# Design review: a helical minibinder against a DUF1844 protein

The target, a DUF1844 domain-containing protein from Myxococcia: MKTEDKTNSNDSFPADEIPGINFSAFIFSLSHTANMQLEEAQNGGESGKAQLILAKQTIEILEMLKEKTQGNLERDEEKMLASLLFDLRMRFVEAKKKCI

The starting 68-residue minibinder: NLMSENDIRKTLKAMLKVLKKNRRKTIRIARRLKKAGKSAKNQRKLLIALLPVIYLSIKIAIVKRKLA

A model of the two together, with the target as the first chain:
Amino acid sequence: MKTEDKTNSNDSFPADEIPGINFSAFIFSLSHTANMQLEEAQNGGESGKAQLILAKQTIEILEMLKEKTQGNLERDEEKMLASLLFDLRMRFVEAKKKCI
Amino acid sequence: NLMSENDIRKTLKAMLKVLKKNRRKTIRIARRLKKAGKSAKNQRKLLIALLPVIYLSIKIAIVKRKLA
């Protein structure tokens, strides 16, 4: 993992005052989206099936991220991604069972 | 199940509808967080909420293109 050295020399730009997005925040936001879609899938019907498809696609993105980042994550990042995927996979199975 | 072209289009239309619903809900969350103030904690929460808005907007564009 490369050590960050934010050299913000003479520029005063508004984005410099806003906390940046790190990898953990990014994967958490994707998992949150997938969880929302799985929760909405409980409504069933065409809408529920569409939510399941979209949630599966978001889970697949997280799986791709795990593969593409293999050997390149901090320990906390790796544990978080694995935990998020485990939870999402379990919730997907449960939501699929409840979707008609 | 093997899907026909009509089944695929029906699924894409349903996906577009729910994507727009998901995005509206996510935008509501982001607006609430923006009103909560500009502390570093709240700004981080806002950025996390805004990422799904971008993601969902990209998916909406992709689905619309497939339906065109």

The site is mostly helical. Binder helix 1 lies along target Met36 to Leu54, while helix 2 runs from the target's Ile21 loop across Ala25 to Thr33 and reaches Gln57, Thr58 and Ile61.

All structures here are modeled, and every verdict on binding is a prediction drawn from them, not a measurement. Each variant is built on, and compared with, the best design so far: the incumbent. Mutations always refer to the binder.

## 1. R44Y

Binder Arg44, on helix 2, has no steady target contact. Here R44Y is predicted to keep binding steady. The tyrosine packs on target Pro19, but touching this loop apparently adds little. The starting design remains the incumbent.

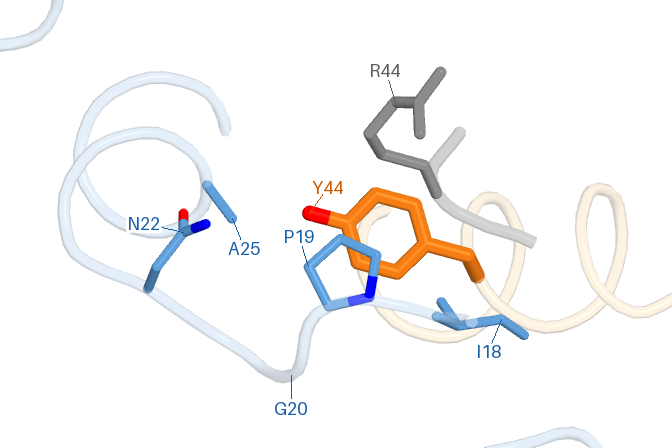
R44Y near target Ile18, Pro19 and Gly20, with the old side chain gray, the new one orange and target residues blue. Here and below, any dashes link polar atoms that lie close in one sampled model; the text counts only contacts that most of the models share.

## 2. A14Q and L47Y

Binder Ala14, on helix 1, grazes target Glu46 and Ala50; Leu47, on helix 2, packs on target Ile18 and Ile21. Introduced together, A14Q and L47Y are a predicted setback for binding.

Gln14 lies against target Glu46, Ser47 and Ala50, and Tyr47 against Gly20 and Ile21. Binder Lys10 loses its salt bridge to target Glu46, and Met15 its contact with target Ala50. Extra bulk may displace helix 1, though neither mutation is isolated. Both are dropped.

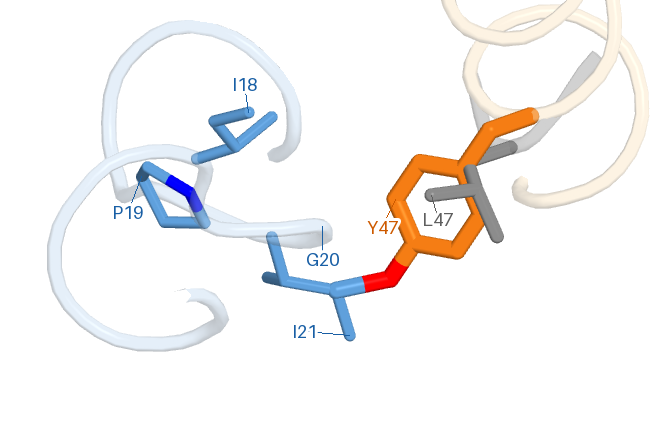
L47Y beside target Ile18, Gly20 and Ile21.

## 3. M15A

Binder Met15, on helix 1, packs on target Ala50, Ile53 and Leu54. With M15A, predicted association is strongly disfavored relative to the incumbent. No reliable bound arrangement emerges, probably because alanine is too short to cover this hydrophobic patch. Methionine stays.

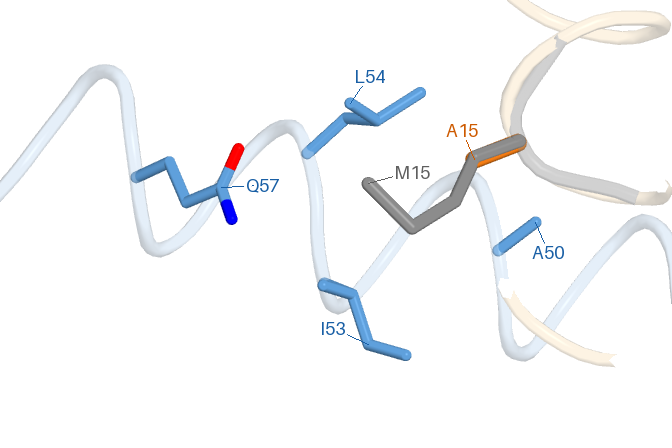
M15A laid onto the earlier design's pose, with target Ala50, Ile53 and Leu54.

## 4. L33A and Y55H

Binder Leu33, on helix 1, has no steady target contact. Tyr55, on helix 2, packs on target Leu30, Thr33, Thr58 and Ile61 and hydrogen-bonds to Thr58. Were the binder to take on L33A and Y55H, the expected result would be a large loss of binding.

The complex cannot be modeled with confidence. Smaller, more polar histidine plausibly fills the tyrosine's pocket poorly, but losing Leu33 could also destabilize the binder's fold. Neither is kept.

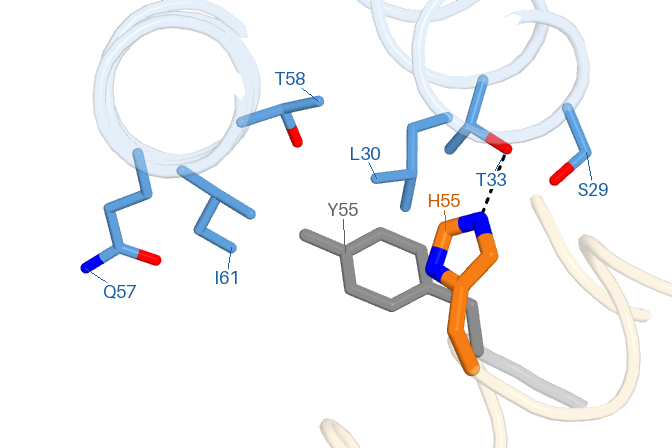
Y55H among target Leu30, Thr33, Thr58 and Ile61.

## 5. K25G

Binder Lys25, on helix 1, packs on target Met36 and forms a salt bridge with Glu40. Against the target, K25G makes for a much worse predicted binder, and its placement is uncertain. Glycine removes both interactions and tends to loosen helices; any of these effects could matter. Lysine stays.

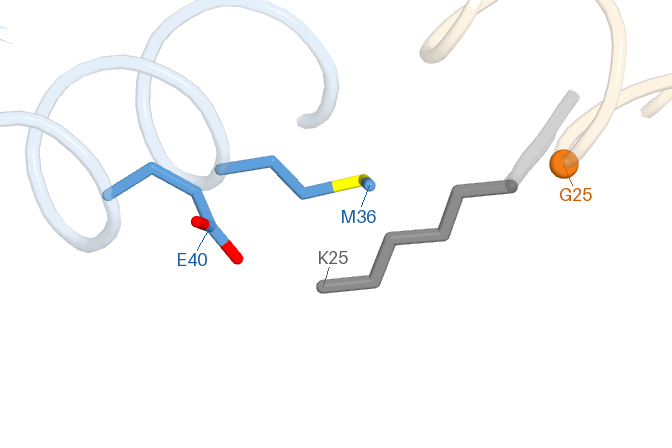
K25G opposite target Met36 and Glu40.

## 6. T26F and L47W

Binder Thr26, on helix 1, brushes target Met36, while Leu47 rests on target Ile18 and Ile21. Once T26F and L47W are introduced, predicted binding becomes far weaker. No dependable docking is found. Either large ring might crowd the interface, and both are discarded.

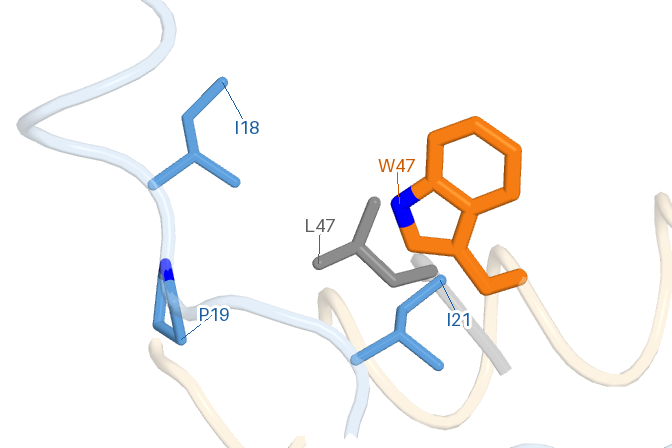
L47W laid onto the earlier design's pose, with target Ile18, Pro19 and Ile21.

## 7. P52N

Binder Pro52 sits within helix 2 and packs on target Ser29. Here P52N leaves predicted binding about level. Asparagine hydrogen-bonds to target His32 and Thr33, but binder Lys10, Lys25 and Leu47 lose packing on target Glu46, Met36 and Ile21, respectively. Gains and losses may cancel, and the incumbent stands.

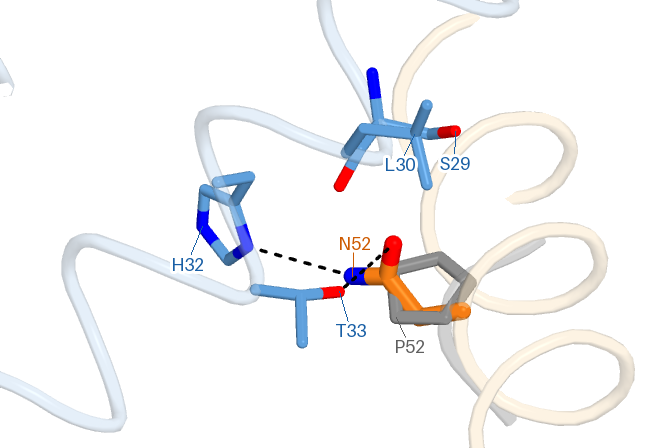
P52N beside target Ser29, His32 and Thr33.

## 8. K59Q

Binder Lys59, on helix 2, hydrogen-bonds to target Gln57. Introduced into this binder, K59Q is a predicted improvement for binding.

Glutamine only skims target Gln37, Leu54, Gln57 and Thr58, so the contacts do not explain the gain. A neutral amide may cost less to shield from water than a charged amine. This variant becomes the incumbent.

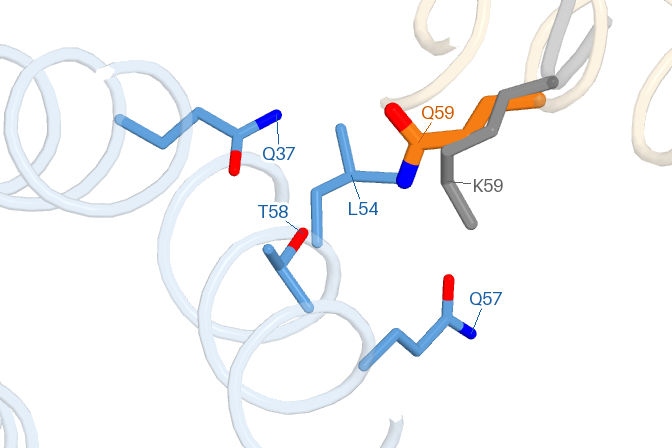
K59Q near target Gln37, Leu54, Gln57 and Thr58.

## 9. K45E and P52S

On helix 2, binder Lys45 has no steady target contact, and Pro52 rests on target Ser29. For the binder carrying K45E and P52S, predicted association is strongly favored over the incumbent.

Ser52 hydrogen-bonds to the backbone of target Ser29, while Glu45 makes no steady contact. Binder Leu47 and Leu51 gain packing on target Ala25, and Ile48 on target Ser29. A small polar residue may let helix 2 settle closer. Proline removal alone seems insufficient, given P52N, and the charge reversal at 45 may contribute. Both mutations are carried forward.

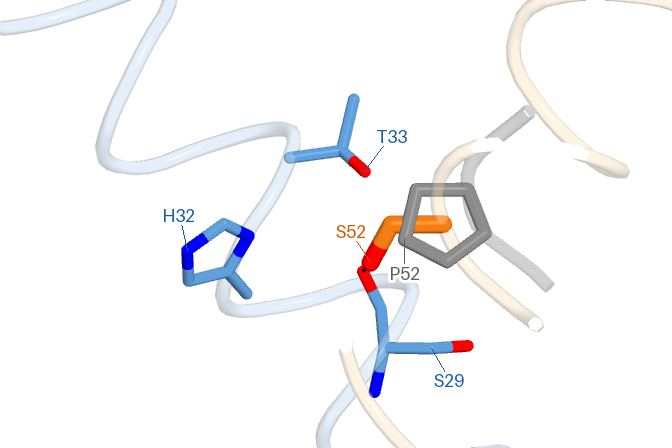
P52S beside target Ser29, His32 and Thr33.

## 10. K34Y and Q43R

Neither binder Lys34, on helix 1, nor Gln43, on helix 2, steadily touches the target. Were the binder to take on K34Y and Q43R, no real change in binding would be expected. Arg43 reaches target Pro19, while Tyr34 remains outside the interface. Neither is adopted.

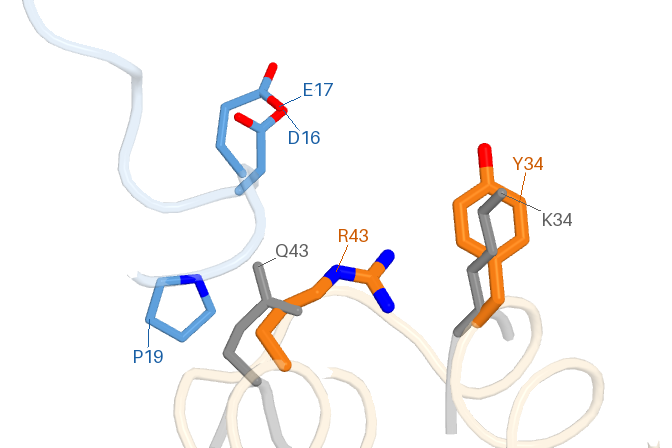
Q43R and K34Y, shown with target Asp16, Glu17 and Pro19.

## 11. Q43R

The same mutation of binder Gln43, which lacks a steady target contact, now comes alone. Against the target, Q43R makes for an essentially unchanged binder in the model. Arginine again packs on target Pro19, and as with R44Y, that contact seems to offer little. Glutamine stays.

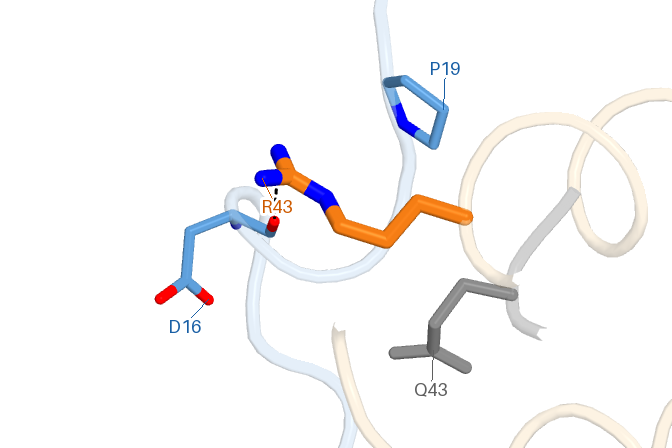
Q43R near target Asp16 and Pro19.

## 12. L56K

Binder Leu56, on helix 2, packs on target Thr33. Once L56K is introduced, the design becomes a weaker predicted binder. Lysine retains that packing and adds a hydrogen bond to Thr33, while binder Val18 loses target Ala50. The new bond probably fails to repay the cost of partly burying a charge. Leucine stays.

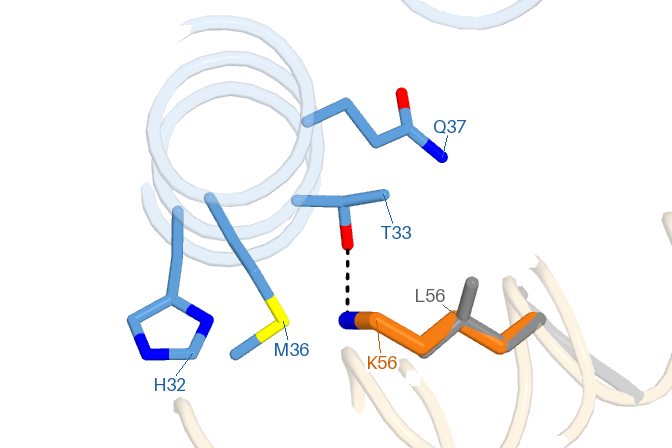
L56K beside target His32, Thr33 and Met36.

## 13. K21N and I29S

On helix 1, binder Lys21 forms a salt bridge with target Glu40, and Ile29 grazes target His32. Here K21N and I29S hold predicted binding roughly steady.

Asn21 only brushes Glu40, and binder Ser29 has no steady contact. Binder Asn22 trades its hydrogen bond with target Gln51 for bonds to Gln37 and Glu40, while Lys25 loses target Met36. This polar network appears able to rearrange around the missing bridge. The incumbent stands.

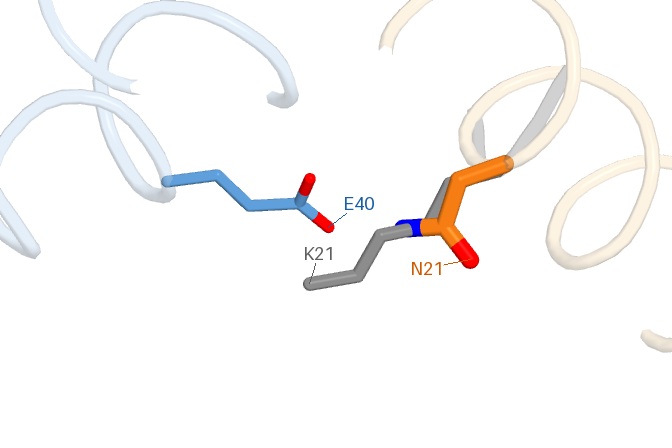
K21N opposite target Glu40.

## 14. V18L

Binder Val18, on helix 1, packs on target Ser47, Ala50 and Gln51. Introduced into this binder, V18L is a major predicted setback.

Leucine touches the same three residues, but binder Lys21 loses its salt bridge to target Glu40, Asn22 its hydrogen bond to target Gln51, and Leu51 its packing on target Ser29. The longer side chain likely wedges the partners apart. Valine stays.

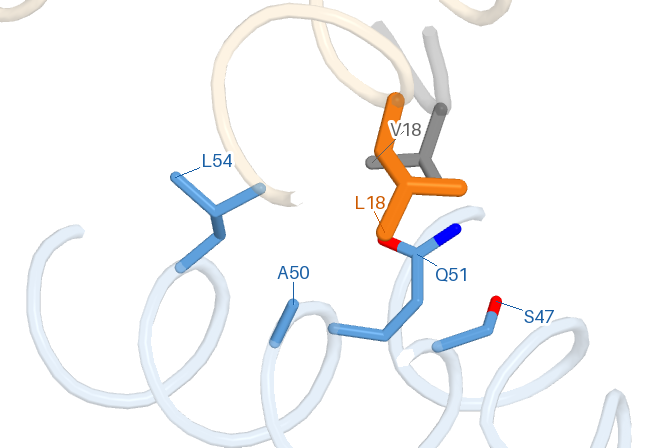
V18L against target Ser47, Ala50 and Gln51.

## 15. Q59E

In the incumbent, binder Gln59 lightly touches target Leu54 and Gln57. With Q59E, predicted association is disfavored relative to the incumbent. Glutamate only grazes Gln57, and binder Lys10 comes off target Glu46. Since glutamine also outperforms lysine, this spot may dislike either charge. Glutamine stays.

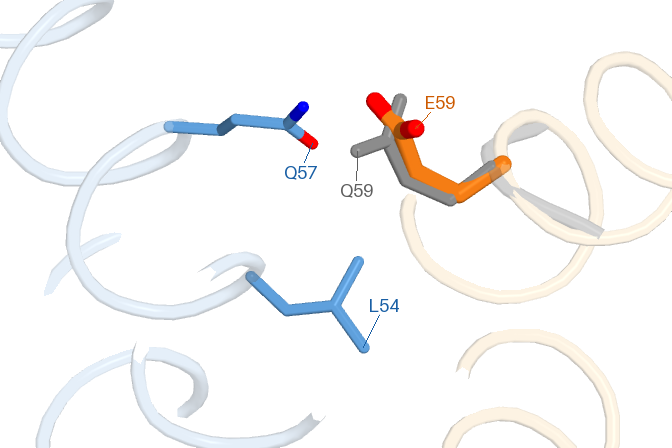
Q59E near target Leu54 and Gln57.

## 16. L51Q

Binder Leu51, on helix 2, packs on target Ile21, Ala25 and Ser29. Were the binder to take on L51Q, a loss of binding would be expected. Glutamine retains only Ala25, and binder Leu47 also loses target Ile21. A polar amide probably suits this largely hydrophobic surface poorly. Leucine stays.

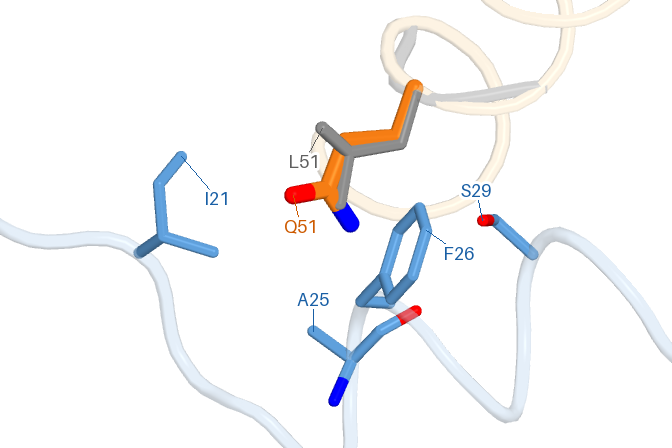
L51Q among target Ile21, Ala25, Phe26 and Ser29.

## 17. K25M

Binder Lys25 still packs on target Met36 and pairs with Glu40. Against the target, K25M makes for a comparable predicted binder. Methionine packs on both residues, and binder Asn22 switches its hydrogen bond from target Gln51 to Gln37. Read alongside K25G, this suggests that a long, helix-friendly side chain matters more than charge. The incumbent stands.

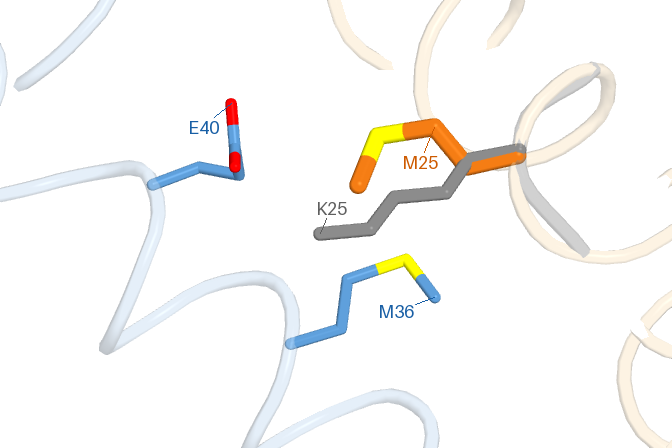
K25M opposite target Met36 and Glu40.

## The final design

The best design is variant 9, carrying K45E, P52S and K59Q: NLMSENDIRKTLKAMLKVLKKNRRKTIRIARRLKKAGKSAKNQRELLIALLSVIYLSIQIAIVKRKLA

Its interface is modeled with confidence, and it is predicted to bind far better than the start.

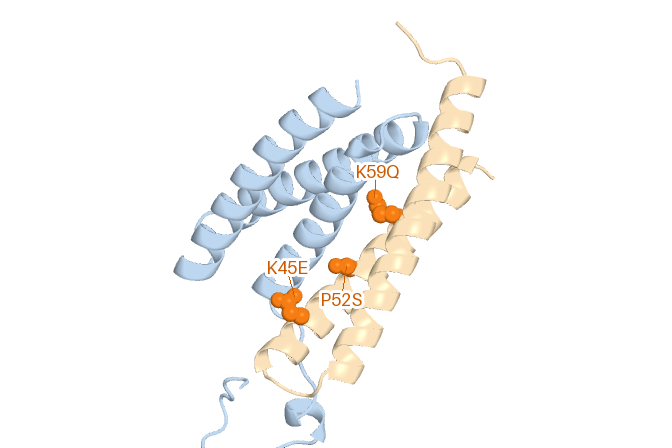
The final complex, with the target pale blue, the binder pale orange and side chains that differ from the start as orange spheres.

## What this target wants

On binder helix 1, the predictions favor methionine at 15 over target Ala50, Ile53 and Leu54, compact valine at 18, and a long side chain, lysine or methionine, at 25 against target Met36. The salt bridges to target Glu40 each appear replaceable.

On helix 2, they favor hydrophobic Leu51 and Leu56, against target Ile21 and Thr33 respectively, and neutral glutamine at 59. Ser52, bonded to the backbone of target Ser29, is favored together with Glu45. Tyr55 in the pocket by target Thr58 and Leu47 by target Ile21 are worth preserving, although their replacements come only in paired mutations.

The predictions argue against shortening 15 to alanine, enlarging 18, placing glycine at 25, making 51 polar, or charging 56 or 59. Reaching for target Pro19 brings no predicted gain, and an added hydrogen bond is no guarantee of one.